# Shaping an antibody interface against an Hpt domain protein

The target is an Hpt domain-containing protein from Planctomycetota, possibly a single domain of it: MPVPPNTPGPQSQQSPIVSEFASDPDMAELVALFVQEMPARLASLKASWQSQELSEVQRLAHQIKGASGGYGFSQVGSAAAALEKSLIALSEGSSRSSTDELRSKFDELISLCQRVRT

The starting binder is an antibody Fv: VH: QVQLVQSGAEVKKPGASVKVSCKASGYISPKDIINWVRQATGQGLEWMGGMIPHFEIAGYAQKFQGRVTMTTNTAISTAYMELSSLRSEDTAVYYCVRASFYSSGSSRNSYLDPWGQGTLVTVSS VL: QSVLTQPPSASGTPGQRVTISCSGSSSNIGRYYVSWYQQLPGTAPKLLIYSNNKRPSGVPDRFSGSKSGTSASLAIGGLQSEDEADYYCAARDGPSPLTGVFGGGTRLTVL

The site is almost entirely helical. One stretch of the target, from D24 to R41, mixes acidic D26, E29 and E37 with hydrophobic M27, L30, L33 and F34. Another contributes Q63, G66, A67, G70 and Y71. Numbering is sequential along each chain and follows no antibody scheme.

All structures and outcomes here are computed predictions, untested at the bench. Each variant is made from, and compared with, the best design so far, called the incumbent.

## CDR-H2 and the hydrophobic patch

What happens with F to M at heavy-chain position 55? The phenylalanine lies against target F34, E37, R41, Q63, I64 and A67, and its backbone hydrogen-bonds to R41.

The variant comes out ahead in the prediction and becomes the incumbent. Methionine keeps the backbone bond but settles against target L30, L33, F34 and Y71, while heavy-chain H54 also gains contact with Y71. A flexible, nonpolar side chain probably fits this hydrophobic patch better than a rigid ring does.

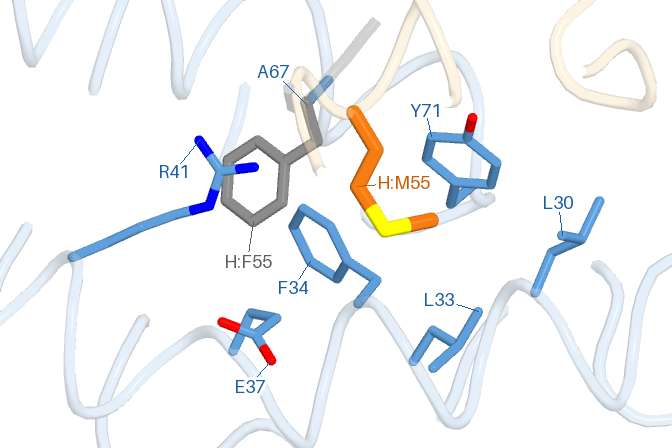
F to M at heavy-chain position 55, with the old side chain gray, the new one orange, and target residues including L30, L33, F34 and Y71 blue. These views use one predicted model apiece and draw its polar contacts as dashes; only those that persist from model to model count as bonds in the text.

## CDR-H1 and the surface around target D26

How does the design respond to three heavy-chain changes, P to R at position 30, K to Y at position 31 and E to L at position 56? P30 rests on target G70 and Y71. K31 touches target M27 and forms a salt bridge with D26, and E56 hydrogen-bonds to target Q63.

Predicted affinity is lower, so the incumbent stays. Arginine adds a hydrogen bond to the backbone of target G70, but tyrosine and leucine keep only the packing of their predecessors. Losing the salt bridge and the Q63 bond may outweigh that gain, although the changes cannot be judged separately.

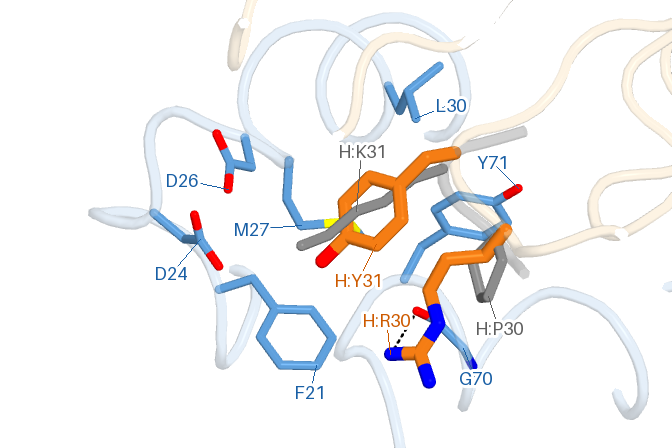
P to R at heavy-chain position 30 and K to Y at position 31, near target D26, M27, G70 and Y71.

What about K to A at position 31, I to Y at position 52 and R to W at position 108, all heavy-chain? K31 pairs with target D26, I52 only grazes target L30, L33 and Y71, and R108 hydrogen-bonds to the D26 backbone.

This variant falls far behind in the prediction and is dropped. It cannot be placed reliably on the target, so there are no new contacts to interpret. Removing a charge pair while adding two bulky rings is a plausible cause.

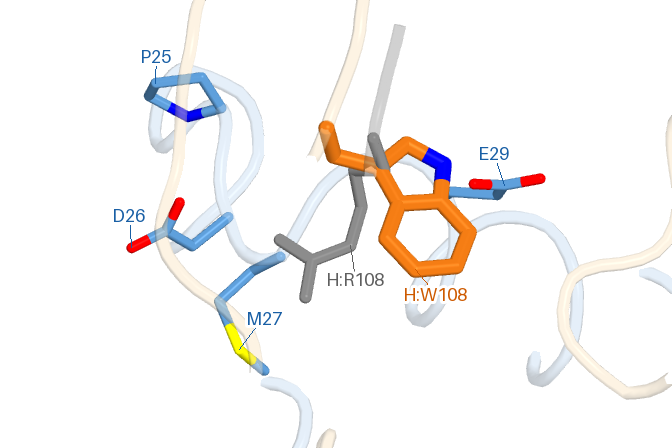
R to W at heavy-chain position 108, overlaid on the incumbent's pose, with target P25, D26, M27 and E29.

Suppose the only change is K to H at heavy-chain position 31, where lysine touches target D26 and M27. Which way does the prediction move?

The modelled interaction gets much weaker, and lysine stays. Histidine still touches target M27 but loses both the packing and the salt bridge with D26. Being shorter and mostly uncharged, it is probably a poor partner for that carboxylate. The same loss may have contributed to both earlier setbacks.

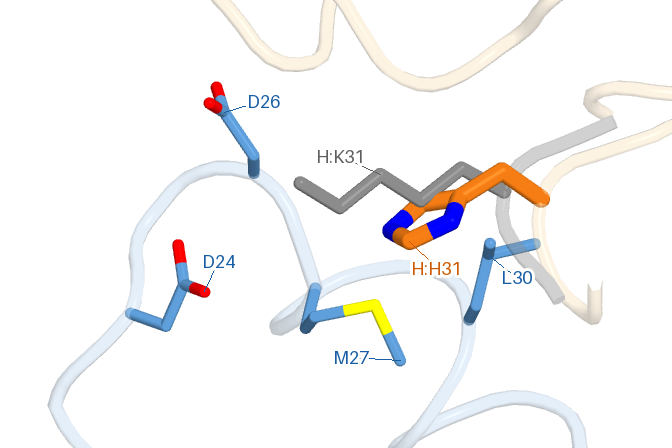
K to H at heavy-chain position 31, beside target D24, D26, M27 and L30.

Does Y to F at heavy-chain position 102 matter? This CDR-H3 tyrosine makes only glancing contact with target D26.

Predicted affinity is about the same, and the change is not kept. Phenylalanine sits just as lightly on the target, suggesting that the hydroxyl contributes little. New contacts of heavy-chain K31 with target L30 and heavy-chain S107 with target E29 bring no evident benefit.

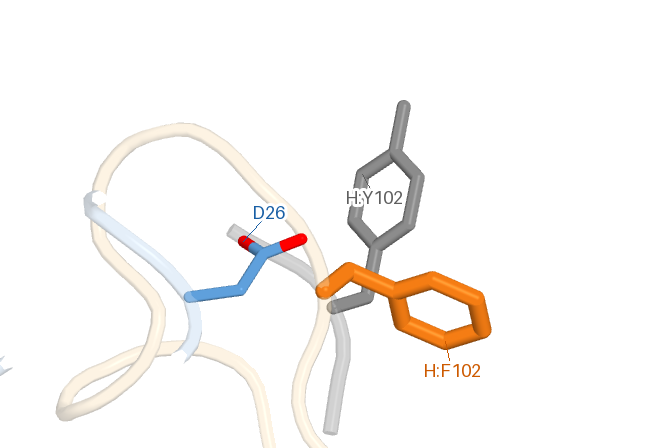
Y to F at heavy-chain position 102, next to target D26.

## The loops along target E29 to E37

What follows from I to T at heavy-chain position 52, M to L at heavy-chain position 55 and R to K at light-chain position 92? I52 skims the hydrophobic patch, M55 sits against it, and R92 forms a salt bridge with target E29.

The predicted effect is strongly negative, and the incumbent stands. Lysine preserves the salt bridge and threonine remains marginal, while leucine keeps target L33, F34 and Y71 but loses L30. Branched leucine may lack methionine's reach, yet such modest contact differences do not fully explain so large a drop, and no single change can be blamed.

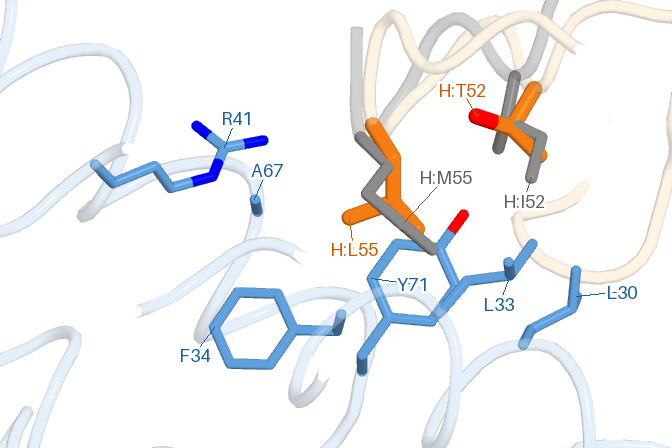
M to L at heavy-chain position 55 and I to T at position 52, with target L30, L33, F34 and Y71.

Heavy-chain I57 leans on target E37. What does I to M at position 57 do?

The variant comes out level in the prediction, so isoleucine remains. The new methionine touches target L33 instead, and heavy-chain M55 loses contact with target L30. This looks like an exchange of contacts with no net gain.

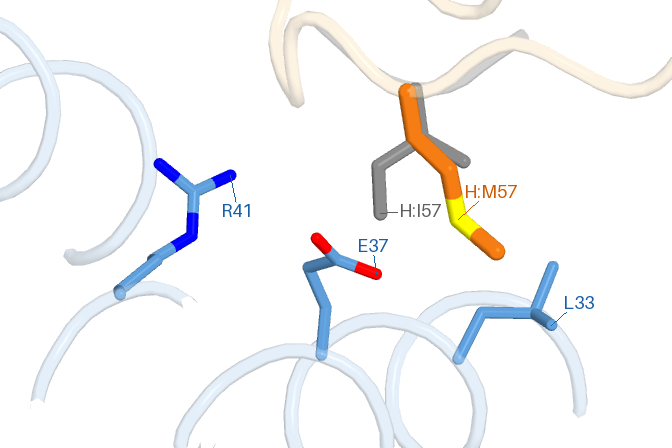
I to M at heavy-chain position 57, near target L33, E37 and R41.

And F to H at heavy-chain position 101, where the ring lies against target L30?

The modelled interaction is essentially unchanged, and the incumbent is retained. Histidine keeps the L30 contact and adds packing and a hydrogen bond with target E29. The cost of taking these polar groups out of water may offset the new bond.

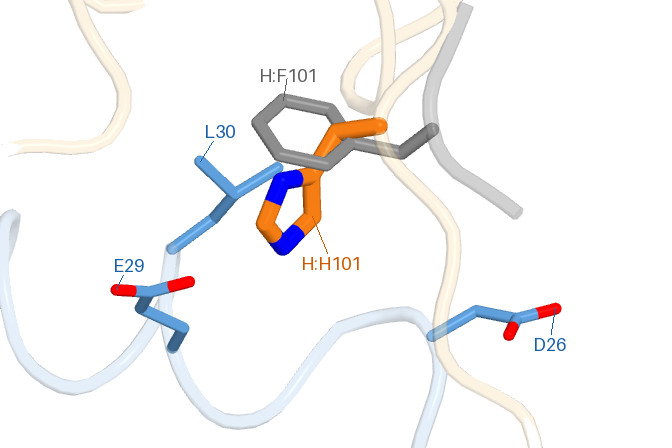
F to H at heavy-chain position 101, with target D26, E29 and L30.

How does I to T at heavy-chain position 57 fare, given that isoleucine meets target E37 through packing alone?

The predicted effect is neutral, and threonine is not adopted. It keeps the packing and hydrogen-bonds to E37, while heavy-chain M55 again loses target L30. These differences may cancel, or position 57 may simply be tolerant.

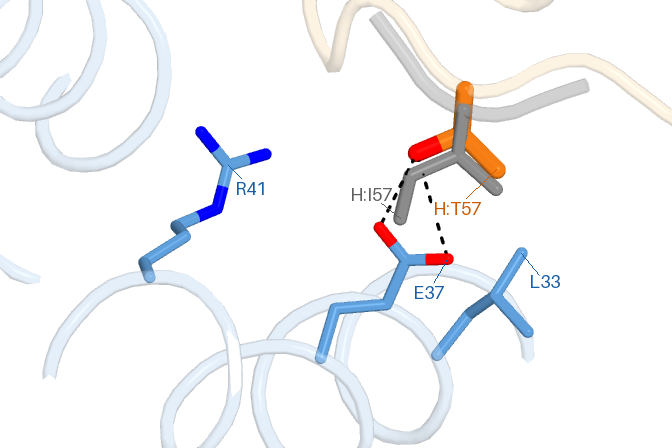
I to T at heavy-chain position 57, beside target L33, E37 and R41.

In the incumbent, light-chain P97 in CDR-L3 touches target E29. What comes of P to Y at position 97?

The variant comes out behind in the prediction and is set aside. Tyrosine reaches both target E29 and L33, while heavy-chain M55 loses target L30. That loss was tolerated in the position 57 variants, so the contacts alone do not explain the result. Proline may help hold the loop in shape.

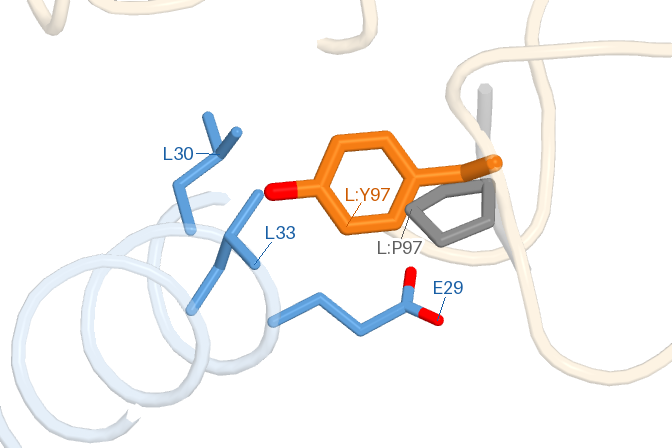
P to Y at light-chain position 97, with target E29, L30 and L33.

## The surface at target G70 and Y71

What if H to F at heavy-chain position 54 accompanies F to H at heavy-chain position 101? H54 touches target Y71, and F101 touches target L30.

Predicted affinity is higher, and both changes enter the incumbent. F54 covers target G70 as well as Y71, and H101 again bonds to target E29. Since the position 101 change was neutral alone, the gain probably comes from F54, by itself or in combination. Glycine leaves a flat, exposed spot on a helix, which a nonpolar ring can cover well.

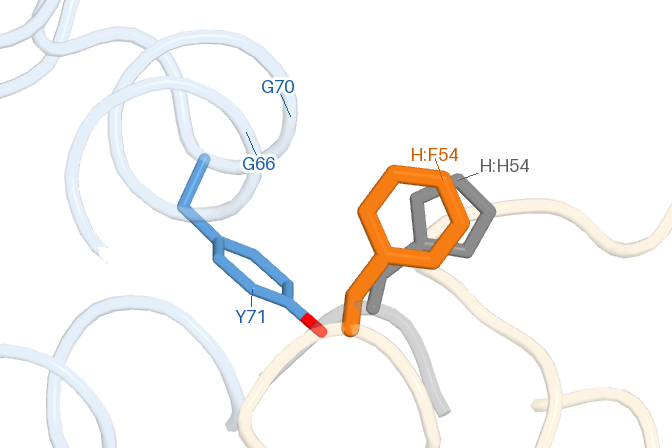
H to F at heavy-chain position 54, with target G66, G70 and Y71.

Where do P to S at heavy-chain position 30 and S to T at heavy-chain position 106 lead? P30 lies against target G70 and Y71, with a backbone hydrogen bond to Y71, while S106 has no lasting contact with the target.

The modelled interaction holds steady, and neither change is kept. Serine preserves proline's contacts and adds a hydrogen bond to the backbone of target G70, while threonine stays uninvolved. Once more, an extra hydrogen bond comes without a predicted gain.

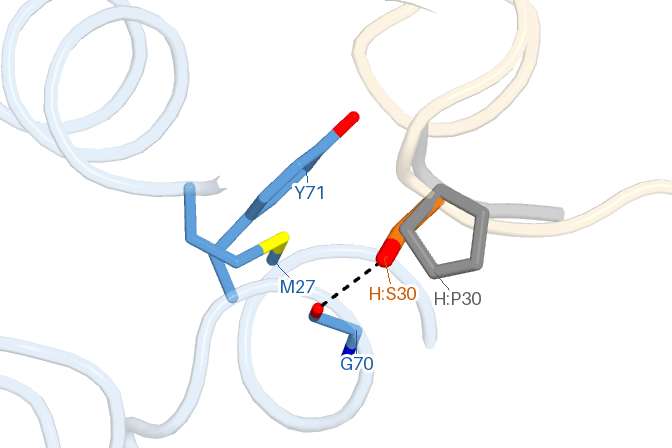
P to S at heavy-chain position 30, near target M27, G70 and Y71.

## CDR-H3 and the acidic edge

How does Y to F at heavy-chain position 102 behave in the present incumbent, where tyrosine still only brushes target D26?

Predicted affinity again hardly moves, leaving the incumbent in place. Phenylalanine makes the same faint contact, consistent with a dispensable hydroxyl.

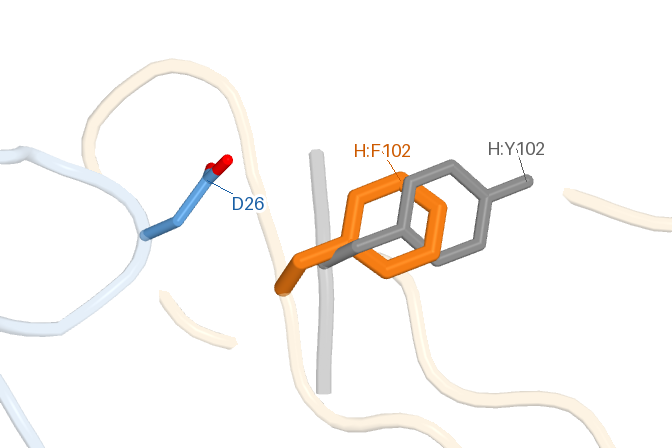
Y to F at heavy-chain position 102, shown with target D26.

Now combine Y to F at position 102 with R to G at position 108 and N to D at position 109, all heavy-chain. Y102 grazes target D26, and in this incumbent neither R108 nor N109 holds a consistent target contact. What is the result?

The modelled interaction gets stronger, and all three changes are carried forward. The backbone of G108 hydrogen-bonds to target E29, while F102 stays peripheral and D109 makes no stable contact. Glycine may let the loop turn its backbone toward the target. The position 102 change was neutral alone, which points to the other two, but their shares cannot be separated.

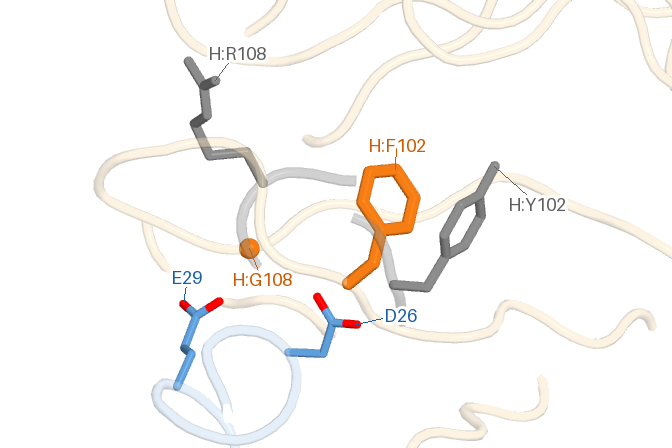
R to G at heavy-chain position 108 and Y to F at position 102, with target D26 and E29.

## The heavy-chain loops around target Y71

What is the effect of P to G at position 30, M to E at position 55 and I to H at position 57, all heavy-chain? P30 meets target G70 and Y71, M55 lies against the hydrophobic patch, and I57 touches target E37.

Predicted affinity is far lower, and the variant is discarded. No dependable bound arrangement emerges, so any explanation is tentative. A charge in the hydrophobic patch could be costly, and glycine could loosen CDR-H1.

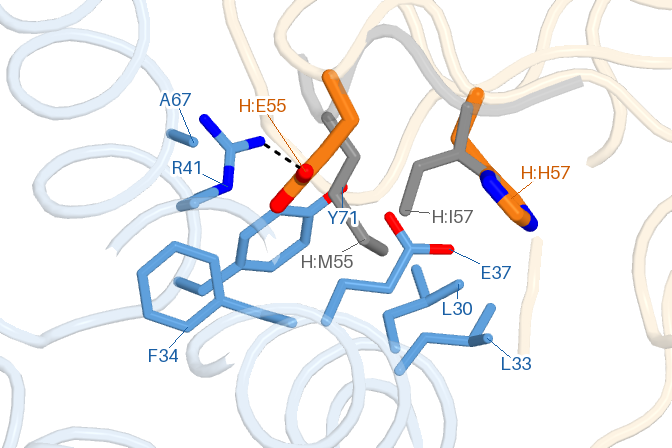
M to E at heavy-chain position 55 and I to H at position 57, with target L30, L33, F34, E37 and Y71.

How about a different heavy-chain trio, M to E at position 55, H to Y at position 101 and S to W at position 103? M55 contacts target L30, L33, F34 and Y71, H101 meets target E29 and L30, and S103 sits against target P25 and D26.

The predicted effect is large and negative, so the incumbent holds. Glutamate hydrogen-bonds to target Y71 and the F34 backbone but loses L30. Tyrosine keeps the bond to target E29, and tryptophan retains a backbone bond to target D26 but no longer packs against it. Burying a carboxylate would help explain both glutamate variants, though neither isolates it.

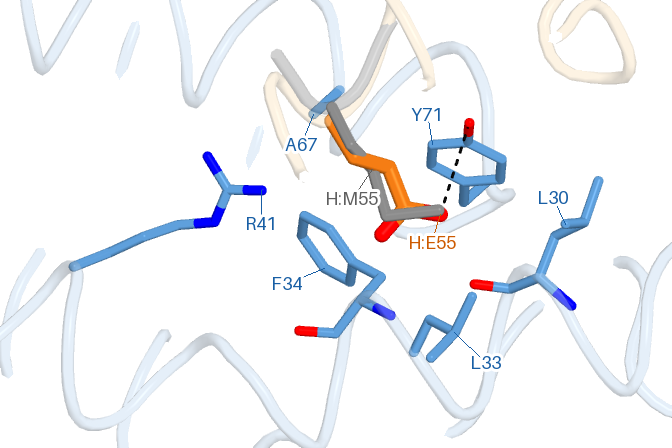
M to E at heavy-chain position 55, among target L30, L33, F34 and Y71.

What does P to Y at heavy-chain position 30 do alone, replacing the proline that rests on target G70 and Y71?

The modelled interaction gets weaker, and proline stays. Tyrosine keeps those contacts and hydrogen-bonds to the backbone of target G66, but heavy-chain F54 loses its contact with target G70. The two rings may compete for the same small surface.

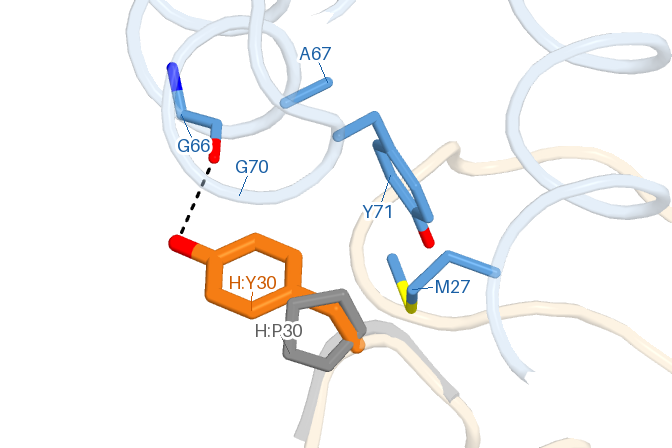
P to Y at heavy-chain position 30, near target G66, A67, G70 and Y71.

## The whole interface

The best design comes out far ahead of the starting one in the prediction, with a confidently modelled interface. Its changes are all heavy-chain: H to F at position 54, F to M at 55, F to H at 101, Y to F at 102, R to G at 108 and N to D at 109.

Its sequence is: VH: QVQLVQSGAEVKKPGASVKVSCKASGYISPKDIINWVRQATGQGLEWMGGMIPFMEIAGYAQKFQGRVTMTTNTAISTAYMELSSLRSEDTAVYYCVRASHFSSGSSGDSYLDPWGQGTLVTVSS VL: QSVLTQPPSASGTPGQRVTISCSGSSSNIGRYYVSWYQQLPGTAPKLLIYSNNKRPSGVPDRFSGSKSGTSASLAIGGLQSEDEADYYCAARDGPSPLTGVFGGGTRLTVL

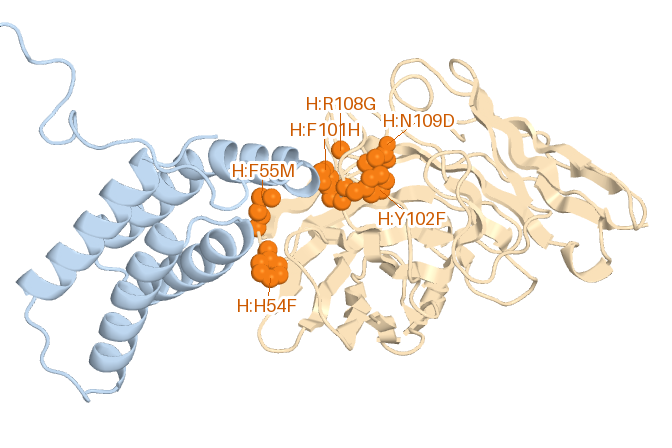
The whole final complex, with the target pale blue, the binder pale orange, and side chains that differ from the start as orange spheres.

What, then, does this target want from a binder? At the centre, the predictions favor nonpolar side chains that fit the surface: flexible methionine at heavy-chain position 55 against target L30, L33, F34 and Y71, and phenylalanine at heavy-chain position 54 over target G70 and Y71.

At the acidic edge, they favor a long, positively charged lysine at heavy-chain position 31 to pair with target D26, which heavy-chain S103 also contacts. Target E29 is met by light-chain R92, heavy-chain H101 and the backbone of heavy-chain G108, a glycine favored in company with D109. There is latitude elsewhere in the heavy chain: position 57 accepts isoleucine, methionine or threonine, 101 accepts phenylalanine or histidine, and 102 accepts tyrosine or phenylalanine.

The predictions argue against giving up the salt bridge to target D26, and against tyrosine in place of heavy-chain P30 or light-chain P97. Less directly, they discourage a negative charge at heavy-chain position 55. Added hydrogen bonds often bring no predicted gain here, so the favored approach is to fit the hydrophobic patch closely while preserving the charge pairs beside it.